# Tuning a minibinder against a putative NADPH-quinone reductase

The target is a putative NADPH-quinone reductase (Modulator of drug activity B) from Bacillota.

Target sequence: MKTIVYNHPWNGSYNHAILTKVVETFKERNQKYQIIDLYQDEFDPTYHASELKLYSRGKYENKLVGKYQSMLNSSNELIFIFPVWWYNVPAILKGFLDKVLLKDFAYIENKNGTMKGLLTNIQSVKVITTGQAPKWYIQFLAGNGIKKTFIKSTLKAVGMKNIQWIHCGYVSLAKNENRVKFLYSLPSKL

Starting binder sequence: QLHLEDMTPEFKAGLKATLRRALRMAKAHPDDEDADDNIADIRGLIAATDNDDVATVGMFMNAIHQ

The two are predicted to dock like this:
């Protein structure tokens, strides 16, 4: 099962156009997919005290957490689609990581304090981002937070494999032709 | 907004030093998914800086100031 994790509040956005292109590609290839749409689900990214009391035991109250964990367990591939805001993931995606990737689901702790990732069923990840800054600026001049924290320290650490990062820079500053060209390039990368 | 008078020798030298460092780093990662596009973008910005292409340099400066 392919699972798309989609992170944008506005259906007229370029991120929605990317989602549409990814879905079209999977349909044309007769590939089964499902969508986690965090904004449509009204996912609350904020930890509240009652939830925080549970998290050290890998427990949760929010039904959406259980739904997302079930969807991740059925997945062999993830596709993340999100805008880069402040050189990082949007708050709602950060909340997804915080609340869903729990102990005994996404990782276990070894006795030396290191962590073992459990989500080894996820054998491929495509991280599709948009932003004003070009990829090389994020990577080499702005701390590389997408690759170092989101991909390496989170996704890879919980056991996900073969993670590729594909970025559309200058997203609103470039001509529309550049956005169209990026969309047409996506099928060959999926 | 960037203007032609902002393209001082000091500004251009600092920008080109940064872009050359980024170019070396981009060339060191040939297996990156966007390696060729990264190199081409950086080279284009170096050339734009040399040619006082205010529109291109200004677009880049706007892109990195969020």
């Amino acid at each position: 099962m392919k699972t798309i994790v989609y992170n944008h509040p506005w259906n007229g956005s370029y991120n929605h156009a990317i989602l549409t292109k990814v879905v079209e590609t999977f349909k044309e290839r007769n590939q089964k997919y499902q969508i986690i749409d965090l904004y449509q689900d009204e996912f609350d990214p904020t930890y509240h005290a009652s939830e925080l009391k549970l998290y050290s035991r890998g427990k949760y109250e929010n039904k959406l957490v259980g739904k997302y964990q079930s969807m991740l367990n059925s997945s062999n591939e993830l596709i993340f689609i999100f805008p880069v805001w402040w050189y990082n993931v949007p708050a709602i995606l950060k909340g997804f990581l915080d609340k869903v990737l729990l102990k005994d689901f996404a990782y276990i702790e070894n006795k030396n304090g290191t962590m073992k990732g459990l989500l080894t069923n996820i054998q491929s990840v495509k991280v599709i981002t948009t932003g004003q800054a070009p990829k090389w600026y994020i990577q080499f001049l702005a701390g590389n937070g997408i690759k170092k924290t989101f991909i390496k320290s989170t996704l890879k650490a919980v056991g996900m494999k073969n993670i590729q990062w594909i970025h559309c820079g200058y997203v609103s500053l470039a001509k529309n032709e550049n956005r169209v060209k990026f969309l047409y390039s996506l099928p060959s990368k999926l | 907004q960037l203007h032609l008078e902002d393209m001082t020798p000091e500004f251009k030298a600092g920008l080109k030093a940064t872009l050359r460092r980024a170019l070396r780093m981009a060339k060191a990662h040939p297996d990156d998914e966007d390696a060729d596009d990264n190199i081409a973008d950086i080279r284009g910005l170096i050339a734009a800086t040399d040619n006082d292409d205010v529109a291109t340099v200004g677009m880049f400066m706007n892109a990195i100031h969020q």

All structures and effects on binding below are computed, so treat them as plausible estimates rather than measurements.

## Mutant 1

Binder Asp41 touches and hydrogen-bonds to target Trp136 and Tyr170, while Arg43, also on helix 2, has no lasting target contact. What do Asp41→Gln and Arg43→Glu do?

Result: The mutant ranks better and becomes the working design. Gln41 keeps Trp136 but lets go of Tyr170, and Glu43 stays off the target. A neutral amide may suit this aromatic patch better than a charge, though either replacement could be responsible.

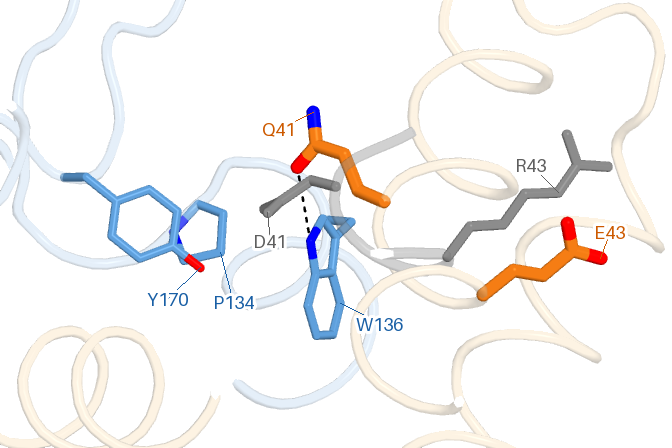
Asp41→Gln and Arg43→Glu with target Pro134, Trp136 and Tyr170; old side chains are gray, new ones orange and target residues blue. Only one of the repeated predictions is pictured each time, with dashes for its possible hydrogen bonds; only those that persist from model to model count as bonds in the text.

## Mutant 2

Binder Ala26 rests on target Phe140, and loop residue Glu33 grazes target Gln164. How do Ala26→Leu and Glu33→Phe fare?

Result: The pair is predicted to impair binding. Phe33 reaches target Gln139 and Phe140, but Leu26 has no stable contact, and binder Gln41 loses its hydrogen bond to target Trp136. Leucine may be too bulky for alanine's spot.

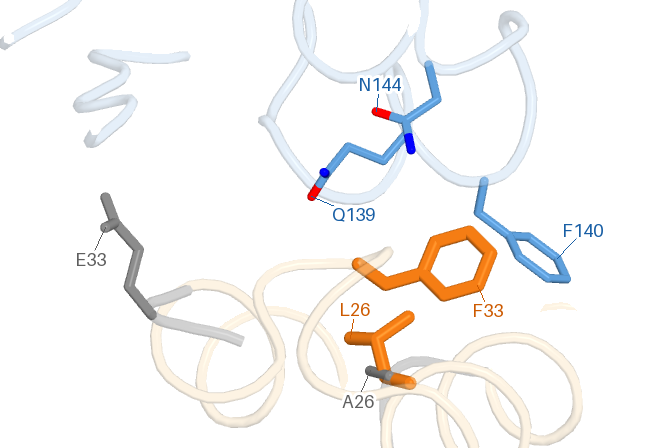
Ala26→Leu and Glu33→Phe with target Gln139, Phe140 and Asn144, the old binder overlaid on the new pose.

## Mutant 3

Binder Ala63 sits against target Gln132 and Tyr170 and shares a backbone hydrogen bond with target Ala133. The binder's terminal Gln66 brushes target Trp86 and Tyr87. What follows from Ala63→Leu and Gln66→Arg?

Result: The modelled interface deteriorates sharply. Leu63 adds target Leu173 but loses the backbone bond, while Arg66 remains marginal. The larger side chain at 63 probably holds the backbones apart.

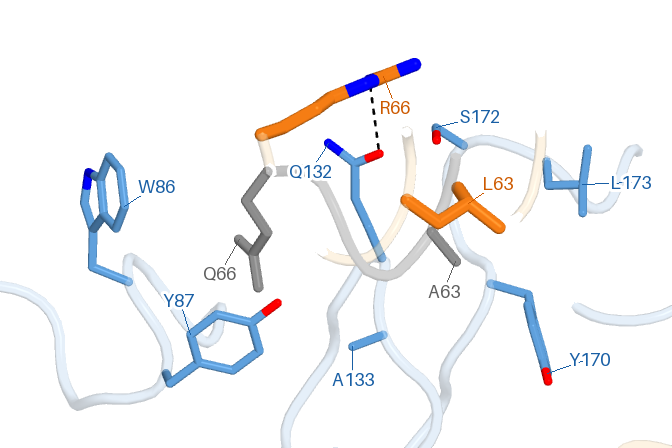
Ala63→Leu and Gln66→Arg with target Trp86, Gln132, Ala133, Tyr170 and Leu173.

## Mutant 4

Binder Met25, on helix 1, touches target Phe140, and Met59, on helix 3, covers target Tyr170, Leu173 and Ala174. What happens with Met25→Trp and Met59→Phe?

Result: The mutant ranks far worse. The binder shifts, with Trp25 spreading across target Lys135, Trp136, Gln139 and Phe140 while Phe59 loses its patch. Rigid rings may not fit where flexible methionines do.

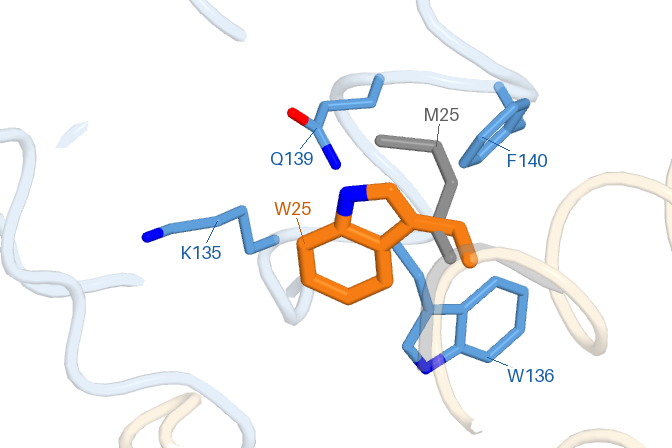
Met25→Trp with target Lys135, Trp136, Gln139 and Phe140, the old binder overlaid on the new pose.

## Mutant 5

Binder Ala26 meets target Phe140, while Ile64 lies against target Tyr137 and makes a backbone hydrogen bond to target Tyr87. How do Ala26→Val and Ile64→Val compare?

Result: This is expected to be a weaker binder. Both valines keep those contacts, so the local picture explains little. Elsewhere, binder Asp34 and Gln41 lose their packing against target Lys135 and Trp136, respectively.

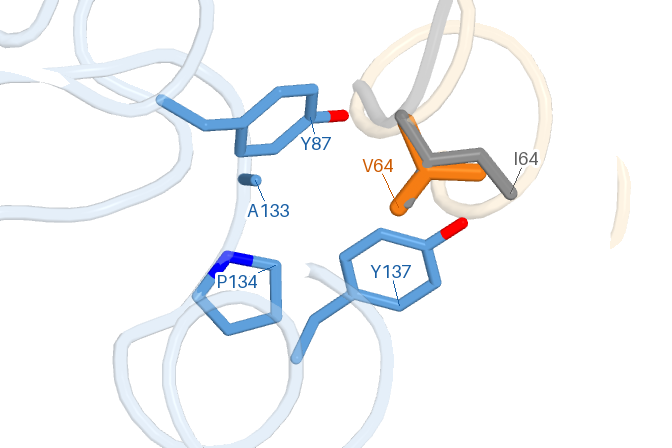
Ile64→Val with target Tyr87, Ala133, Pro134 and Tyr137.

## Mutant 6

Binder Asn38 touches target Trp136 and Phe140 and hydrogen-bonds to Gln139. Binder Phe60 leans on target Trp136 and Tyr137. What comes of Asn38→Met and Phe60→Met?

Result: The modelled interaction gets weaker. Met38 touches target Lys135, Trp136, Gln139 and Phe140 without the hydrogen bond, and Met60 only skims target Trp136 and Tyr170. Lost aromatic packing is a plausible cost.

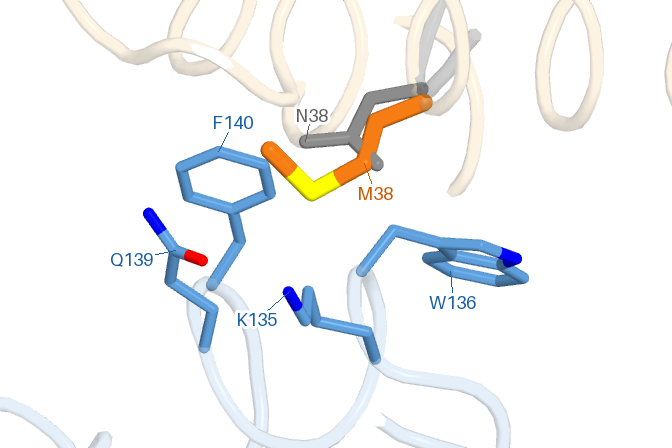
Asn38→Met with target Lys135, Trp136, Gln139 and Phe140.

## Mutant 7

Binder Phe60 contacts target Trp136 and Tyr137, and Ala63 nestles against target Gln132, Ala133 and Tyr170. Where do Phe60→Ile and Ala63→Asp lead?

Result: The mutant ranks far worse. It cannot be placed reliably on the target, so there are no contacts to read. Removing a ring while putting charge into a tight spot may be the cause.

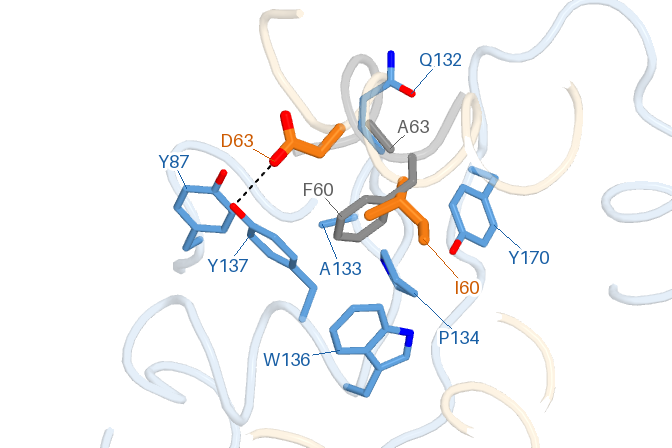
Phe60→Ile and Ala63→Asp with target Gln132, Ala133, Trp136, Tyr137 and Tyr170.

## Mutant 8

In the binder's loop, Asp34 forms a salt bridge with target Lys135. Binder Asn38 contacts target Trp136, Gln139 and Phe140. What is the effect of Asp34→Gln and Asn38→Ser?

Result: The pair is predicted to improve binding greatly, giving a new working design. Gln34 hydrogen-bonds to target Lys135 and the His167 backbone and lies against Ile166, while Ser38 touches only Trp136. Binder Asp32 now pairs with target Lys135 instead of Lys147. Glutamine's extra reach to the target strand probably helps, though its effect is not isolated.

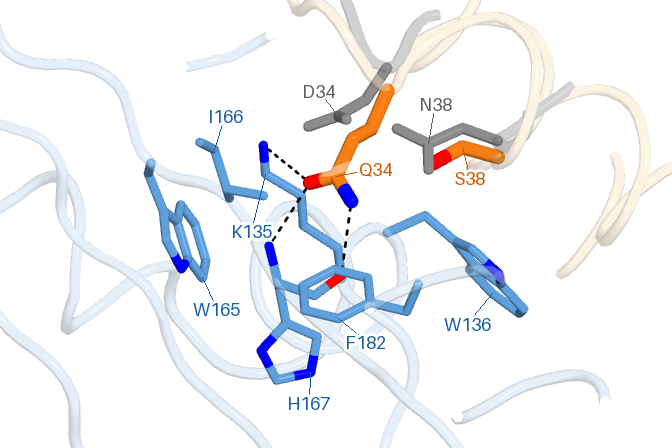
Asp34→Gln and Asn38→Ser with target Lys135, Trp136, Ile166 and His167, the old binder overlaid on the new pose.

## Mutant 9

Binder Leu19 and Ser38 both touch target Trp136, from different helices. What do Leu19→Pro and Ser38→Lys bring?

Result: A much weaker binder is expected, and no trustworthy binding arrangement emerges. Proline may disrupt helix 1, and lysine may crowd Trp136 or repel target Lys135.

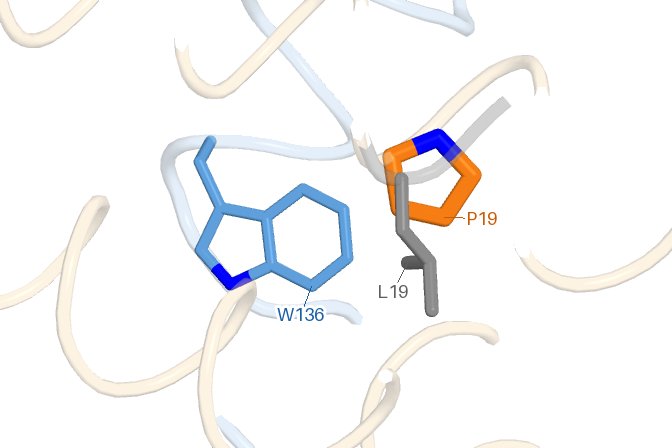
Leu19→Pro with target Trp136, the mutant overlaid on the earlier design's pose.

## Mutant 10

Binder Glu33 now hydrogen-bonds to target Gln164, and Ser38 sits on target Trp136. How does the design respond to Glu33→Arg and Ser38→Thr?

Result: The modelled interaction gets much weaker. Thr38 keeps Trp136, but Arg33 finds no lasting partner, and binder Gln34 loses its hydrogen bonds to target Lys135 and His167. Reversing a charge near Lys135 may unseat the loop.

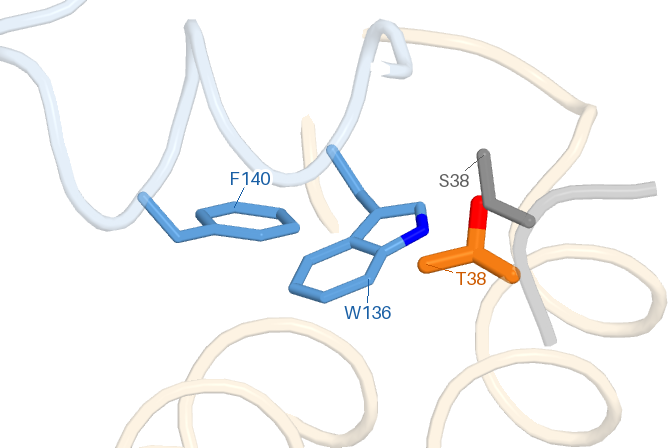
Ser38→Thr with target Trp136 and Phe140.

## Mutant 11

Binder Ala35 makes no consistent target contact, whereas Ser38 touches target Trp136. What about Ala35→Ser with Ser38→Asn, which restores the starting residue at 38?

Result: The modelled interface improves, and this becomes the working design. Ser35 stays off the target and Asn38 keeps Trp136, so any gain seems indirect. Binder Glu33 adds a salt bridge to target Lys135 and a hydrogen bond to the target's Trp165 backbone. Serine at 38 appears dispensable, pointing to Gln34 as the likelier contributor in mutant 8.

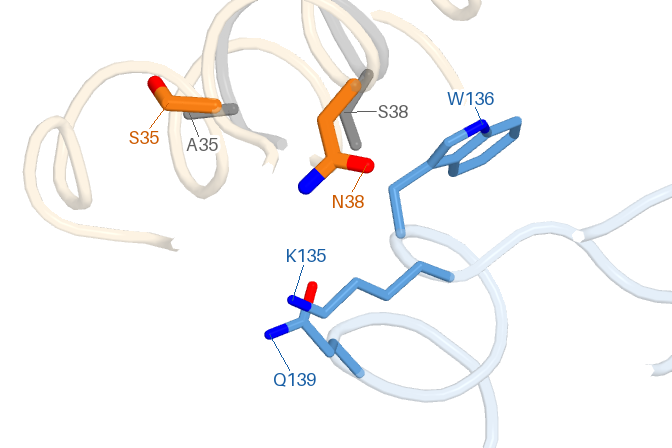
Ala35→Ser and Ser38→Asn with target Lys135, Trp136 and Gln139.

## Mutant 12

Binder Phe60 touches target Trp136 and shares target Tyr137 with Ile64, which also has a backbone hydrogen bond to target Tyr87. What changes with Phe60→Ala and Ile64→Leu?

Result: The replacements are predicted to impair binding severely. Ala60 merely grazes target Tyr170, and Leu64 touches target Pro134 and Tyr137 without the Tyr87 bond. Removing the ring probably leaves a gap.

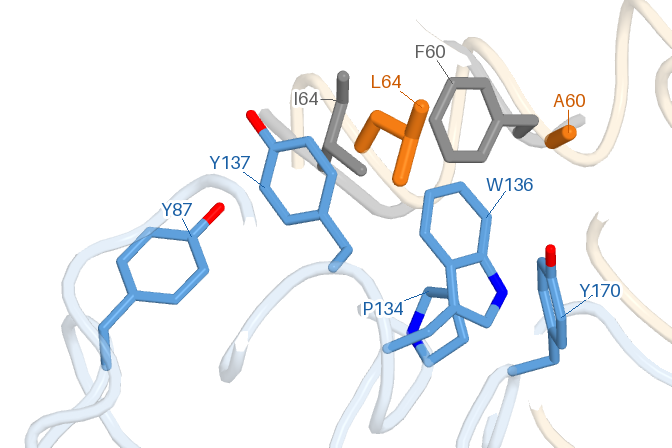
Phe60→Ala and Ile64→Leu with target Tyr87, Pro134, Trp136, Tyr137 and Tyr170.

## Mutant 13

On binder helix 2, Asn38 and Leu45 both lie against target Trp136. How do Asn38→Val and Leu45→Ile play out?

Result: The mutant ranks far worse. Both new residues still reach Trp136, but the binder loop's contacts rearrange, with Asp32 losing target Lys135 and Gln139. Valine and isoleucine branch close to the backbone, which may strain the helix and its adjoining loop.

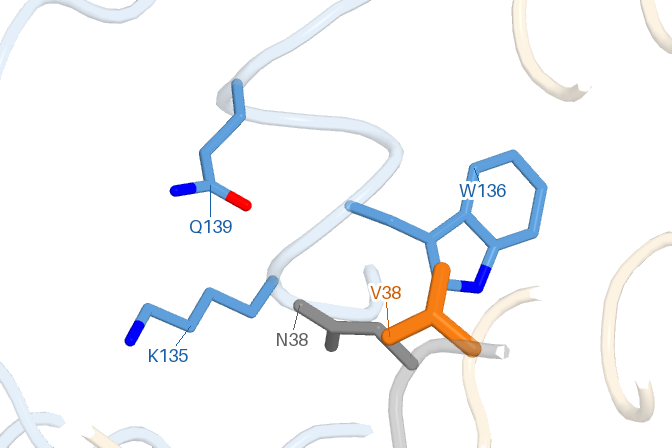
Asn38→Val with target Lys135, Trp136 and Gln139.

## Mutant 14

Binder Ile42 presses on target Trp136, while His65 has no regular target partner. What do Ile42→Met and His65→Phe yield?

Result: The modelled interface deteriorates greatly. Met42 still touches Trp136 and Phe65 remains unengaged, so the contacts do not explain the drop.

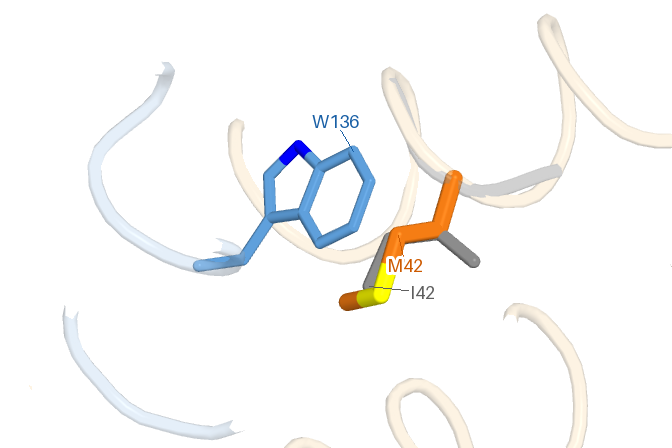
Ile42→Met with target Trp136.

## Mutant 15

Binder Gln41 touches and hydrogen-bonds to target Trp136, and Phe60 spans target Trp136 and Tyr137. How do Gln41→Met and Phe60→Leu rank?

Result: They rank worse. Met41 touches target Pro134, Trp136 and Tyr170 but lacks the hydrogen bond, and Leu60 reaches only Trp136. Either loss could outweigh the added packing.

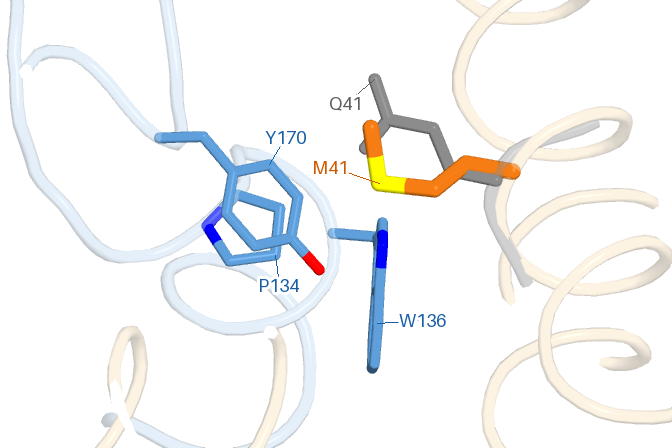
Gln41→Met with target Pro134, Trp136 and Tyr170.

## Mutant 16

Binder Arg21 skims target Phe140 and Leu141, and binder Met25 rests on Phe140. What happens with Arg21→Ala and Met25→Ile?

Result: The modelled interaction gets weaker. Ile25 keeps Phe140, while Ala21 falls out of contact. The longer original side chains may cover this hydrophobic patch better.

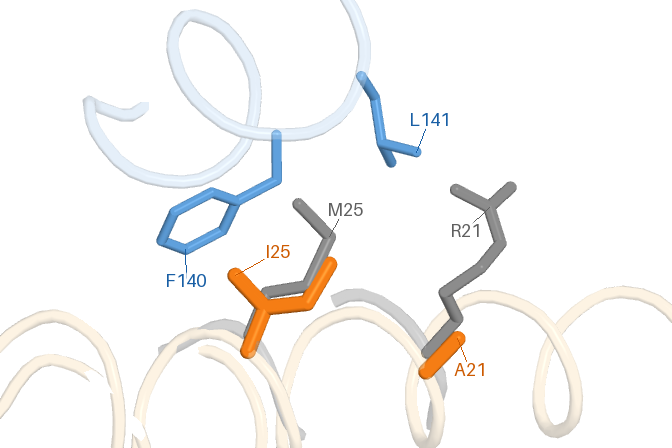
Arg21→Ala and Met25→Ile with target Phe140 and Leu141.

## What this target wants from a binder

Mutant 11 is the best design overall. It carries Asp34→Gln, Ala35→Ser, Asp41→Gln and Arg43→Glu, ranks far better than the start and has a confidently predicted interface.

Final binder sequence: QLHLEDMTPEFKAGLKATLRRALRMAKAHPDDEQSDDNIAQIEGLIAATDNDDVATVGMFMNAIHQ

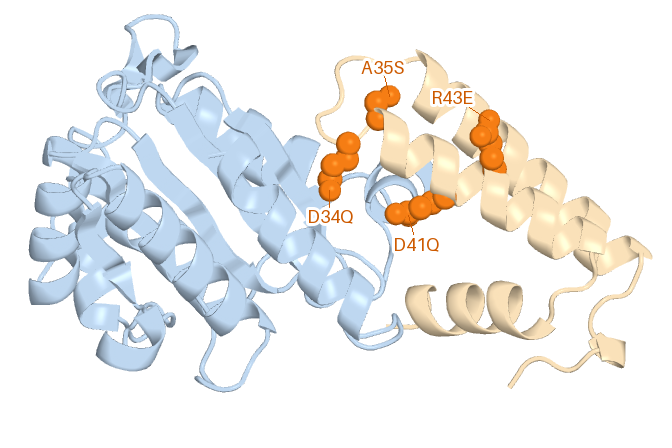
The final complex, with the target pale blue, the binder pale orange and side chains that differ from the start as orange spheres.

The predictions favor a binder that surrounds target Trp136 with hydrophobic Leu19, Ala22, Ile42, Leu45 and Phe60, plus the amides Asn38 and Gln41. Phe60 also reaches target Tyr137, and every mutant lacking it ranks worse. Flexible methionines suit the neighboring patches, with binder Met25 on target Phe140 and binder Met59 on target Tyr170 and Leu173.

They also favor hydrogen bonds involving the backbone. A small binder Ala63 allows one with target Ala133, and binder Ile64 makes another with target Tyr87. In the binder's loop, acidic Asp32 and Glu33 pair with target Lys135, while Glu33 and Gln34 reach the target backbone at Trp165 and His167.

Because replacements come in pairs, individual blame is uncertain. Still, the predictions argue against bulk at binder positions 26 and 63, rings at 25 and 59, positive charge at 33, proline in helix 1, and long or beta-branched side chains at 38. In these models, extra packing tends not to make up for a lost hydrogen bond.